A nanobody against the TNT 1-94 Pol polyprotein fragment: problems and solutions

The target is the Retrovirus-related Pol polyprotein from transposon TNT 1-94 of the spider Araneus ventricosus; the stretch used here may be one domain of it. The binder is a nanobody, a single antibody domain that reaches its target mainly through three loops, CDR1, CDR2 and CDR3. Its residues are numbered straight along the chain, not by an antibody scheme.

Target sequence: MAESQARIETLSKSNFETWKLQMEAVLIKNDRFKYLSEVAPPPEPKEAYDSWKIEDSRTKADLILCIQPSELKLVKNCLTAKDMWEKLESTYQSKGPARKANLLKSLLQLKMETGSE

Starting binder sequence: DVQLVESGGGLVQPGGSLRLSCAYSGSFDILVAMDWYRQAPGKERELVAGIPLFEEDPADSTNYADSVKGRFTISRDSAKNTVYLQMNSLKPEDTAVYYCNAQGQRGGFAEVYWGQGTQVTVSS

Co-folded model of the target and the binder:
Amino acid sequence: MAESQARIETLSKSNFETWKLQMEAVLIKNDRFKYLSEVAPPPEPKEAYDSWKIEDSRTKADLILCIQPSELKLVKNCLTAKDMWEKLESTYQSKGPARKANLLKSLLQLKMETGSE
Amino acid sequence: DVQLVESGGGLVQPGGSLRLSCAYSGSFDILVAMDWYRQAPGKERELVAGIPLFEEDPADSTNYADSVKGRFTISRDSAKNTVYLQMNSLKPEDTAVYYCNAQGQRGGFAEVYWGQGTQVTVSS
Repeated sequence: MAESQARIETLSKSNFETWKLQMEAVLIKNDRFKYLSEVAPPPEPKEAYDSWKIEDSRTKADLILCIQPSELKLVKNCLTAKDMWEKLESTYQSKGPARKANLLKSLLQLKMETGSE
Repeated sequence: DVQLVESGGGLVQPGGSLRLSCAYSGSFDILVAMDWYRQAPGKERELVAGIPLFEEDPADSTNYADSVKGRFTISRDSAKNTVYLQMNSLKPEDTAVYYCNAQGQRGGFAEVYWGQGTQVTVSS
């Protein structure tokens, strides 16, 4: 009798914008959103570094949990949650389906304005 | 279906030891982490120990509640699909139902599964 608390569709090439909103919400709720942008602290004091490392690792786990296995290659070698997040943004934001759809709309509008009616 | 089965609970004297096991059946596309939680009567469920399964050397990233650090050890036997919690130097305040938790992906979705729990009672 296992319970699924929430079902999040994993990241694929086609859902980055929706996935990002859901992932940010999960991390805010878990009080881990700051680890997407926080620079690793110095190794000393050791207690503070170790505490950060645990939270960074759990943030990485949250991200990996929500990334489709075929896309995990992009982040497999990232050392921190910040590195993973930056890699995901650089990979998907400029090539998302919404950008392609907007480009197609622009081309269709140009064609309609110049070629028909 | 994924199922988690905890075992190894029981009655033990203060200072004693128990080893809890959590075996999972079924399949994940990827298994990301497994955790042990506990819940004493009238208290909220709390994390006891966690092990990330996505790293090659999880020892650096295992975590423990402060109240069990140095006494409890989480470990994994991937060949048996099992995670263990070795509990040493047990105290009456460790009395609780202990739950196993698994976090993984199935069918394009992130999912979290809970076992049914095993009772640990530390009493003289």

All structures here are computed models, and every statement about better or worse binding is likewise a computed prediction, not a laboratory measurement.

How does the starting design sit? CDR3 lies along the target's N-terminal strand. There binder G108 and A110 pair backbone to backbone with target T10 and I8, F109 covers R7, I8 and E9, and E111 forms a salt bridge with R7. Binder Q105 reaches the target backbone at I64, L65 and I67. CDR1 and CDR2 face the helices: V32 and F54 rest on nonpolar surface around A61 and I64, while D35 and E55 form salt bridges with R58 and K60. Each candidate below is compared with the incumbent, the best design so far.

1. Problem: Binder A33, in CDR1, has no steady contact with the target. What happens if the mutation A33V gives it a slightly larger nonpolar side chain?
Solution: The mutation is favored by the calculation, and A33V joins the incumbent. V33 lightly touches target R58 and A61, while A110 in CDR3 gives up its contact with C66. The added nonpolar surface near A61 may help, though the new contacts are slim.

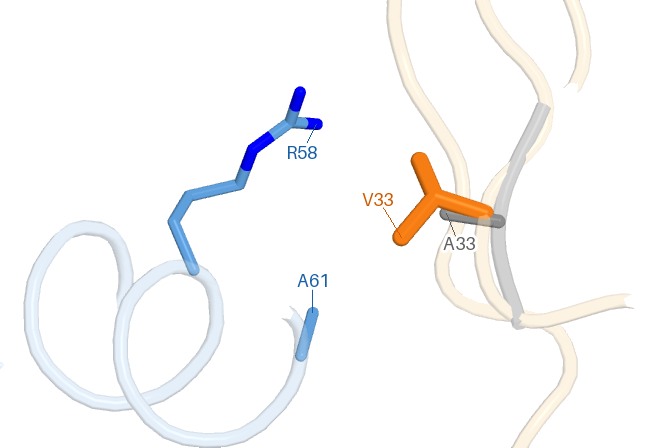
Close-up of A33V with target residues R58 and A61; the old side chain is gray, the new one orange and the target blue. Each close-up shows one of several predicted models, with close polar atoms joined by dashes; some don't hold up in repeat predictions, and the text doesn't count them.

2. Problem: Two CDR3 positions change together, Q103Y + V112M. Q103 lies against target L65; V112 has no steady partner. Do a larger aromatic and a longer nonpolar chain serve better?
Solution: The pair is predicted to impair binding, so the incumbent stands. Y103 still meets L65, and M112 finds no steady partner. These contacts do not explain the loss, nor do they show which mutation is responsible.

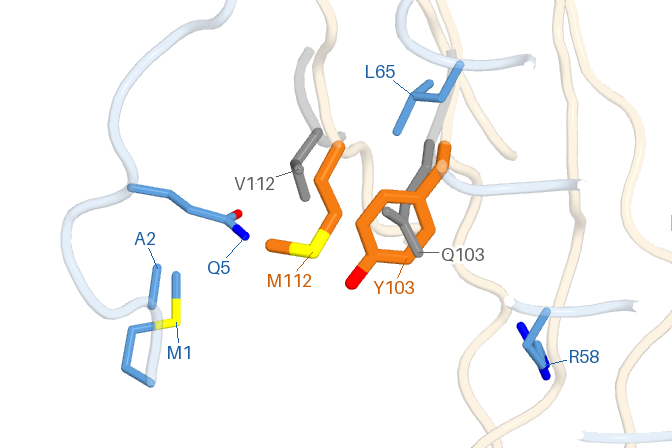
Close-up of Q103Y and V112M with target residues M1, A2, Q5, R58 and L65.

3. Problem: Consider P52Y + V112L. In CDR2, P52 only brushes target S57, and V112 in CDR3 remains without a steady contact. Can larger side chains make use of these places?
Solution: Predicted binding is essentially unchanged, and the incumbent is kept without these mutations. Y52 covers S57 and R58, L112 reaches S4, and framework residue L47 meets R58, but S61 loses its hydrogen bond to S57. Perhaps the added contact and the lost polar bond roughly offset each other.

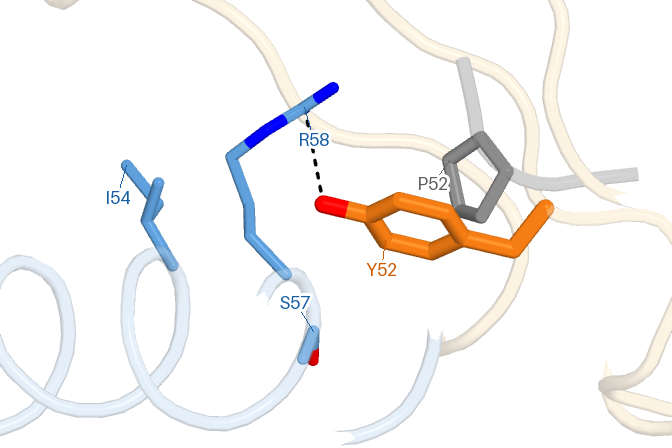
Close-up of P52Y with target residues I54, S57 and R58.

4. Problem: Now three mutations arrive at once, F54W + Q103D + A110F. F54 covers target K60, A61 and I64; Q103 touches L65; A110 pairs with the backbone of I8 and also touches L65. How much change will these sites accept?
Solution: The candidate is strongly disfavored by the calculation and is set aside. W54 keeps only I64, D103 still meets L65, and F110 keeps L65 but loses the backbone pairing with I8. The bulk of phenylalanine at 110 may disturb that pairing, although the three effects cannot be separated.

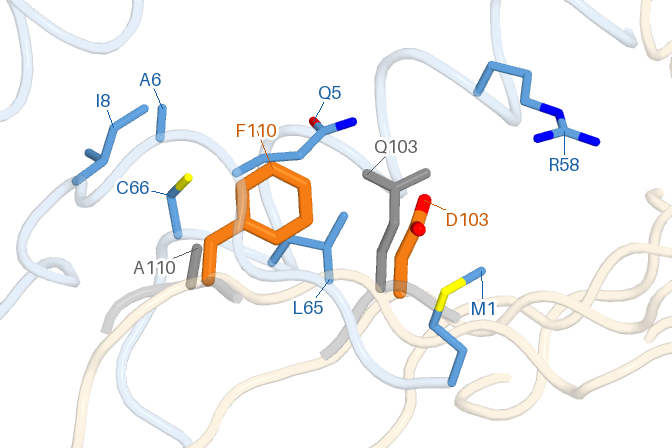
Close-up of A110F and Q103D with target residues M1, Q5, A6, I8, R58, L65 and C66.

5. Problem: The next candidate is D35N + N101P + F109L. D35 holds a salt bridge with target R58, N101 touches nothing steadily, and F109 spreads over R7, I8 and E9. What do a neutral amide, a proline and a smaller nonpolar chain do here?
Solution: Predicted binding is reduced, and the incumbent remains. N35 and P101 have no steady contact, and L109 only grazes R7. N63 loses its bond to R58, while Q105 and G108 lose contacts with T10; D29 and D60 gain P69 and K53. Removing the charge at 35 plausibly costs the salt bridge, but the blame is shared among three mutations.

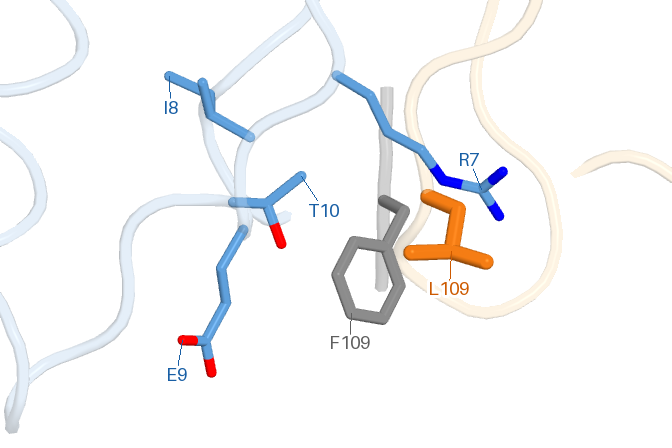
Close-up of F109L with target residues R7, I8, E9 and T10.

6. Problem: In V32P + Q105K, V32 gives up its place against target A61, I64 and L65. Q105, which touches T10 and L65 and hydrogen-bonds through its side chain to the backbone of I64, L65 and I67, becomes a lysine. Can a positive charge stand in for the amide?
Solution: Binding is predicted to be severely impaired, and the candidate is dropped. The model gives no reliable placement, so neither new residue can be assigned contacts. Lysine's charge may sit poorly beside L65, but the proline could matter just as much.

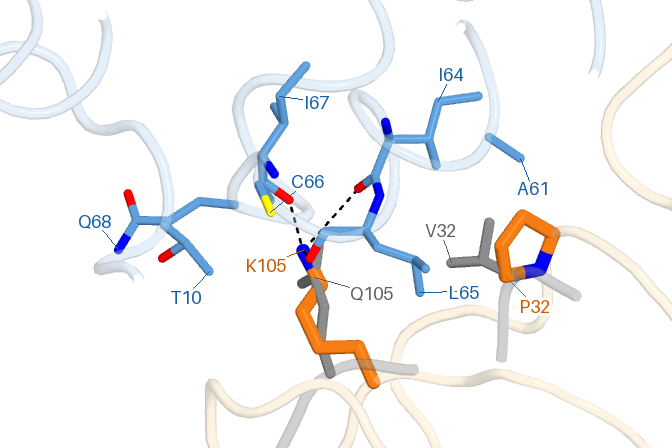
Close-up of Q105K and V32P with target residues T10, A61, I64, L65, C66, I67 and Q68.

7. Problem: What if V33E + A110Y + V112I are combined? V33 lightly touches target R58 and A61, A110 pairs with I8 and meets L65, and V112 has no steady contact.
Solution: The calculation disfavors this candidate by a wide margin, leaving the incumbent in place. Again the modelled pose cannot be trusted, so no new contacts can be read from it. Tyrosine may be too large where alanine sits close to the strand, but the trio leaves the cause open.

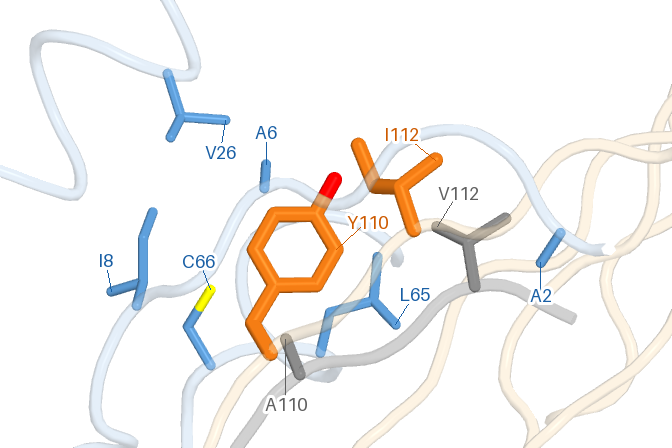
Close-up of A110Y and V112I with target residues A2, A6, I8, V26, L65 and C66.

8. Problem: I30R + G50Y changes CDR1 and CDR2. I30 grazes target L72, and G50 grazes R58. Would longer, more polar side chains find more to hold?
Solution: This pair is predicted to improve binding, and both mutations enter the incumbent. Y50 hydrogen-bonds to S57 and lies against R58; R30 makes light contact with I64, P69 and L72. Two bonds disappear, S61 to S57 and N63 to R58. Tyrosine's mix of ring and polar group may account for its new contacts, but the gain cannot be assigned to either mutation.

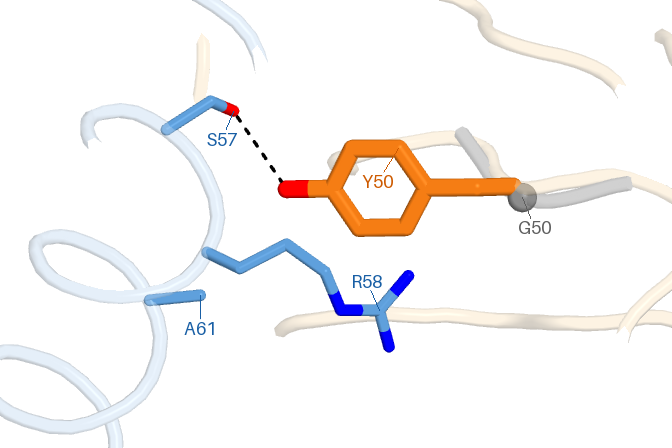
Close-up of G50Y with target residues S57, R58 and A61.

9. Problem: D35Y + Y50G + V112I returns position 50 to glycine, removing the tyrosine that holds target S57 and R58. It also replaces D35, the salt-bridge partner of R58, and V112, which brushes Q5. Can the interface afford this?
Solution: Yes, by prediction: binding improves, and the incumbent now carries all three mutations. Y35 lies against R58, and I112 pairs with the backbone of Q5 and touches L65. Y37 bonds to R58, V33 meets A61 and R30 meets L72, while V32 loses A61 and Q105 loses L65. An aromatic ring at 35 may suit arginine well enough to replace the salt bridge.

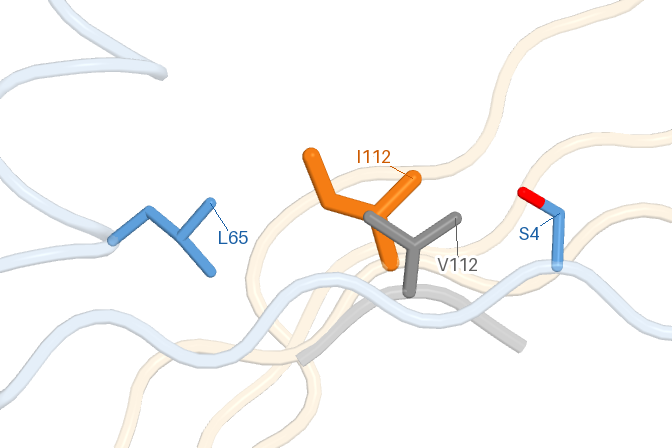
Close-up of V112I with target residues S4 and L65.

10. Problem: With G104D + I112V, CDR3 gains a negative charge at G104, which brushes target L65. Position 112 returns to valine, putting at stake the backbone pairing with Q5 and the contact with L65. Is there room for the acid?
Solution: The prediction is much worse binding, and the incumbent holds. No dependable pose emerges, so the fate of those contacts is unknown. A charge beside nonpolar L65 is a plausible problem, but the valine changed at the same time.

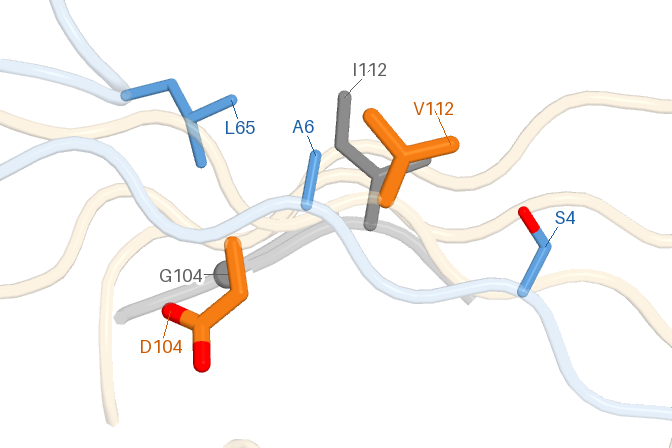
Close-up of I112V and G104D, the variant laid onto the earlier design's pose, with target residues S4, A6 and L65.

11. Problem: E55T + G108L touches two different kinds of contact. E55 forms a salt bridge with target K60; G108 bonds to T10 through its backbone. Which of these survives a new side chain?
Solution: The candidate is heavily disfavored by the calculation and goes no further. L108 keeps its backbone bonds to T10, but T55 has no steady contact, and N63 loses its bond to S57. Uncharged threonine cannot form the salt bridge with K60, a likely part of the predicted loss; leucine's share is unknown.

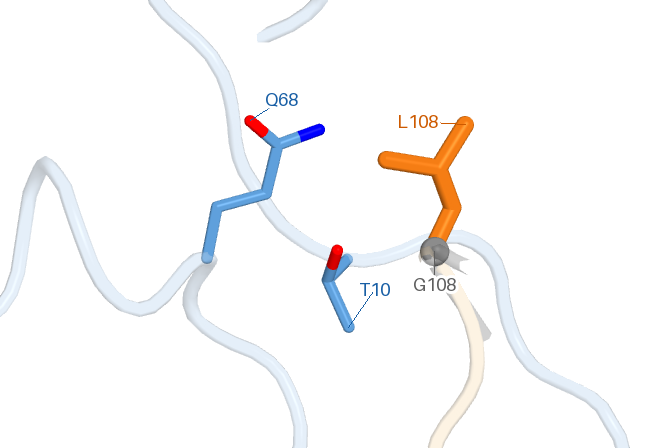
Close-up of G108L with target residues T10 and Q68.

12. Problem: Y35L + I112S alters two residues now in use. Y35 lies against target R58, while I112 pairs with Q5 and touches L65. Can a nonpolar chain without a ring, and a small polar one, do the same work?
Solution: Predicted binding falls sharply, so Y35 and I112 stay. Neither L35 nor S112 makes a steady contact. V33 loses A61, and Y37 and L47 both lose R58. Leucine lacks the aromatic ring and serine lacks the nonpolar bulk, which may be why neither holds its neighbor.

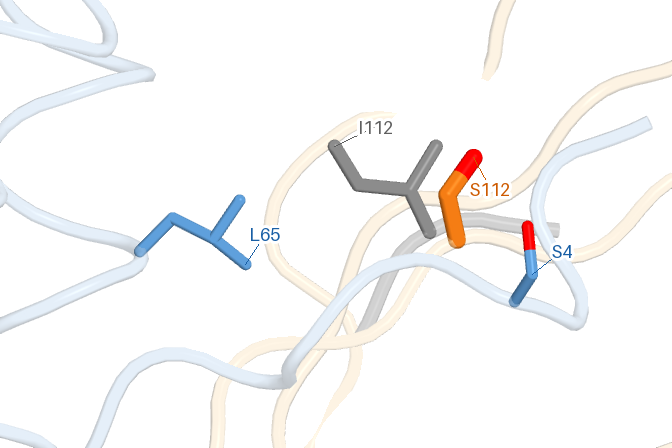
Close-up of I112S with target residues S4 and L65.

13. Problem: One mutation stands alone here, Q103L. Q103 touches target L65, itself nonpolar. Is a nonpolar partner the better match?
Solution: On its own, Q103L is predicted to impair binding greatly, and Q103 is retained. L103 still meets L65, but F54 loses K60 and A61, and R30 shifts from L72 to P69. Binder D66 and K69 also come near target D50 and K46, each a like charge. Those repulsions may contribute, yet the contacts do not fully explain so large a drop.

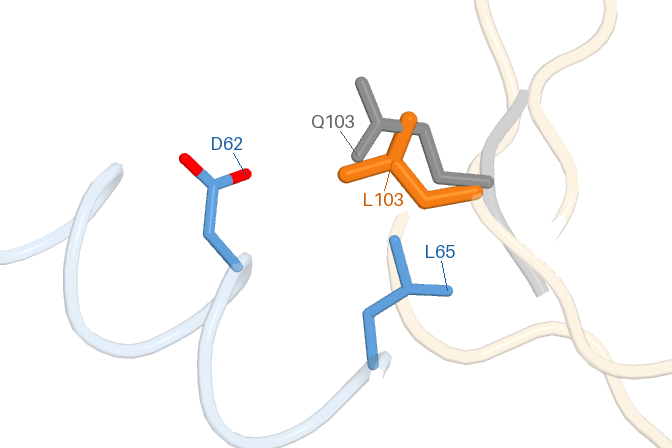
Close-up of Q103L with target residues D62 and L65.

14. Problem: F109Y + I112T adds a polar group at each of two CDR3 sites. F109 covers target R7, I8 and E9; I112 pairs with Q5 and touches L65. Does the added polarity cost anything?
Solution: A great deal, according to the calculation, and the incumbent is unchanged. Y109 keeps all three of its neighbors. T112 hydrogen-bonds to Q5 but loses L65 and the backbone pairing, while Y35 and Y37 lose R58 and V33 loses A61. Threonine's smaller nonpolar surface may weaken the hold on L65, but the pair does not isolate it.

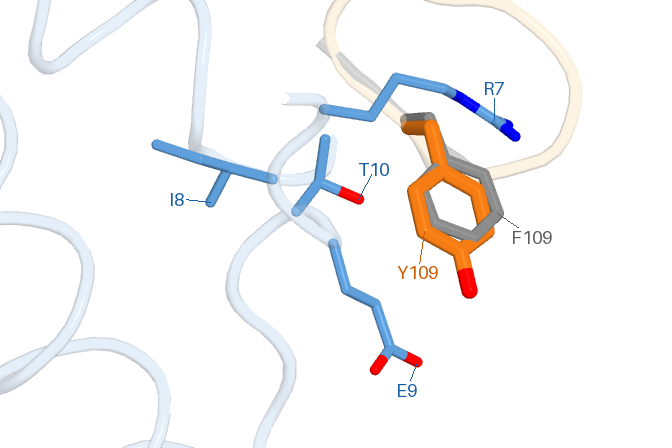
Close-up of F109Y with target residues R7, I8, E9 and T10.

15. Problem: Q105T + G108V + F109R rewrites the center of CDR3. Q105 touches target T10 and bonds to the backbone of I64, L65 and I67; G108 bonds to T10 through its backbone; F109 covers R7, I8 and E9. What remains afterward?
Solution: The outcome is a large predicted loss, and none of the three is adopted. V108 keeps the T10 bonds and adds E9. T105 touches L65 but loses the backbone bonds, R109 keeps only R7, and I112 loses L65. Arginine beside R7 places two positive charges together, one plausible penalty among several.

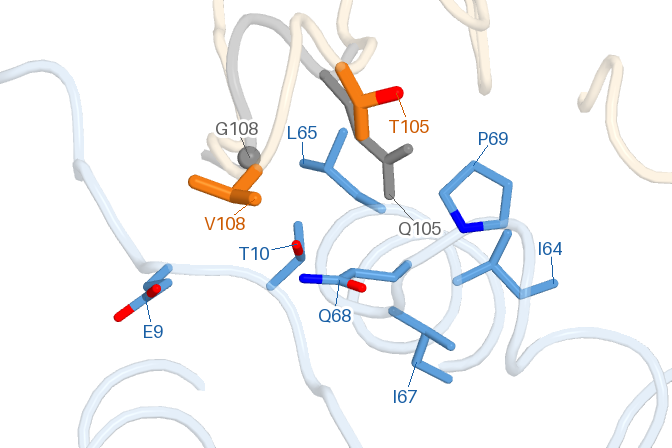
Close-up of Q105T and G108V with target residues E9, T10, I64, L65, I67, Q68 and P69.

16. Problem: F54L is tested by itself. F54, in CDR2, covers target K60, A61 and I64. Is any nonpolar side chain enough?
Solution: No; the single mutation is disfavored by the calculation, and F54 stays. L54 only skims I64 and L72. E55 loses its salt bridge with K60, N63 loses S57, and R30 moves from L72 to P69. The smaller, ringless leucine probably covers too little of this surface.

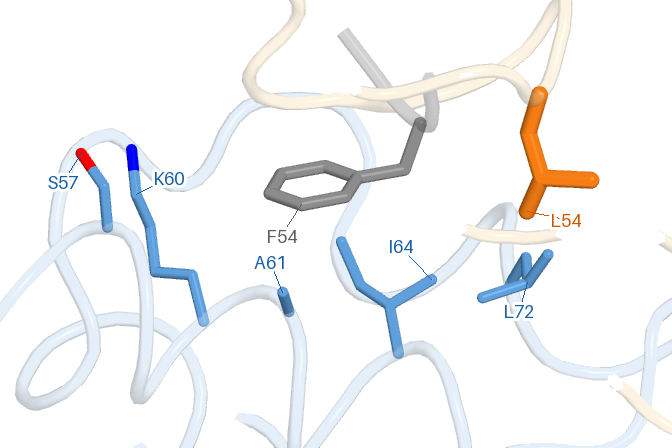
Close-up of F54L with target residues S57, K60, A61, I64 and L72.

17. Problem: F54L + F109Q repeats that CDR2 mutation and adds one in CDR3, where F109 covers target R7, I8 and E9. What does the second mutation add?
Solution: Predicted binding is reduced far more than with F54L alone, so F109Q appears to bring a further penalty, and the incumbent stands. L54 grazes I64, and Q109 keeps R7 but loses I8 and E9. The E55 and N63 bonds vanish again, and Y35 loses R58. Polar glutamine likely covers the strand less well than phenylalanine.

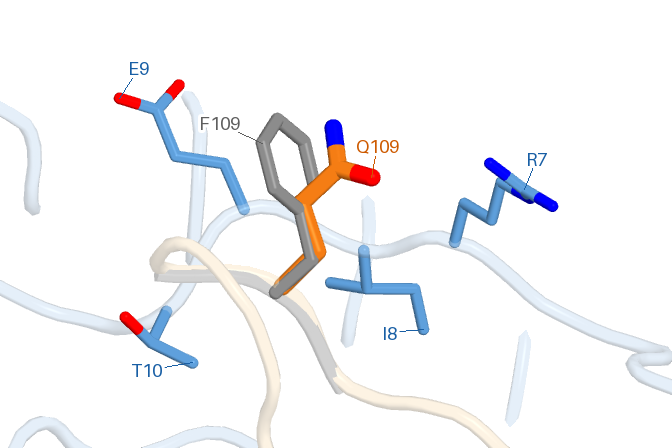
Close-up of F109Q with target residues R7, I8, E9 and T10.

18. Problem: Q103I + Q105F replaces two glutamines with nonpolar residues. Q103 touches target L65; Q105 touches T10 and bonds to the backbone of I64, L65 and I67. Can greasy contact replace those bonds?
Solution: The calculation says no, by a large margin, and both glutamines stay. The model yields no believable pose, so replacement contacts cannot be named. Phenylalanine's side chain cannot hydrogen-bond as glutamine's does, which may matter here, though Q103I is not separated from it.

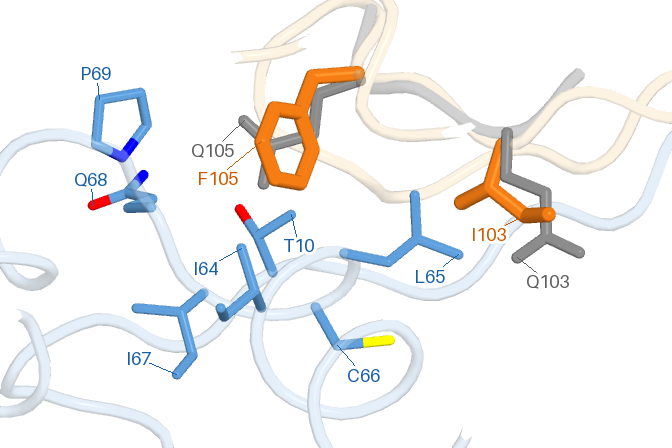
Close-up of Q105F and Q103I, the variant laid onto the earlier design's pose, with target residues T10, I64, L65, C66, I67, Q68 and P69.

The best design is therefore the incumbent from the ninth problem. It differs from the start by I30R, A33V, D35Y and V112I, and its predicted binding is far better than the starting design's.

Final binder sequence: DVQLVESGGGLVQPGGSLRLSCAYSGSFDRLVVMYWYRQAPGKERELVAGIPLFEEDPADSTNYADSVKGRFTISRDSAKNTVYLQMNSLKPEDTAVYYCNAQGQRGGFAEIYWGQGTQVTVSS

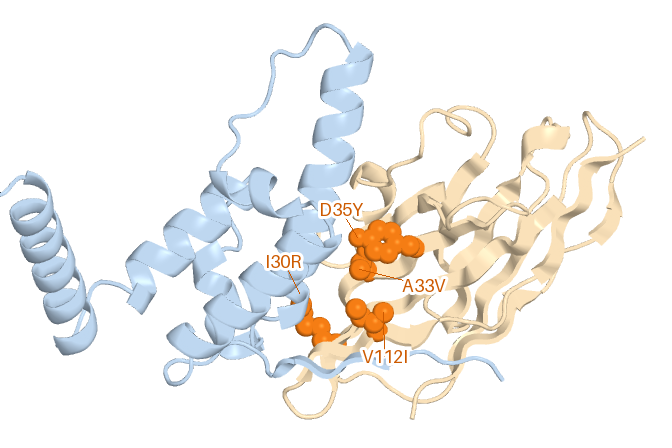
The whole final complex, with the target pale blue, the binder pale orange and the side chains that differ from the start shown as orange spheres.

What does this target want from a binder? Along its N-terminal strand, the predictions favor a CDR3 that pairs through its backbone, with a broad aromatic at 109 over R7, I8 and E9. Leucine, glutamine and arginine there all kept less contact, and each came in a disfavored candidate. Small A110 looks worth keeping, since both larger aromatics appeared in strongly disfavored combinations. At 112, isoleucine pairs with Q5 and reaches L65; serine and threonine lost that L65 contact, though never in isolation.

Near L65, the predictions favor glutamine at 103 and 105. Q103L is the clearest warning, because it was tested alone: matching nonpolar with nonpolar is not always enough. At 105, the side chain's bonds to the target backbone seem valuable, and lysine, threonine and phenylalanine all came in strongly disfavored combinations.

On the helices, the predictions favor phenylalanine at 54 over K60, A61 and I64, an acid at 55 for K60, and an aromatic at 35 against R58. Leucine at 54 is disfavored even alone; the evidence at 55 and 35 comes only from combinations. Valine at 33 is supported by a single mutation. Arginine at 30 belongs to the best design, but its own contribution remains unknown. Avoid, with the same caution, a negative charge at 104 beside L65 or a positive one at 109 beside R7.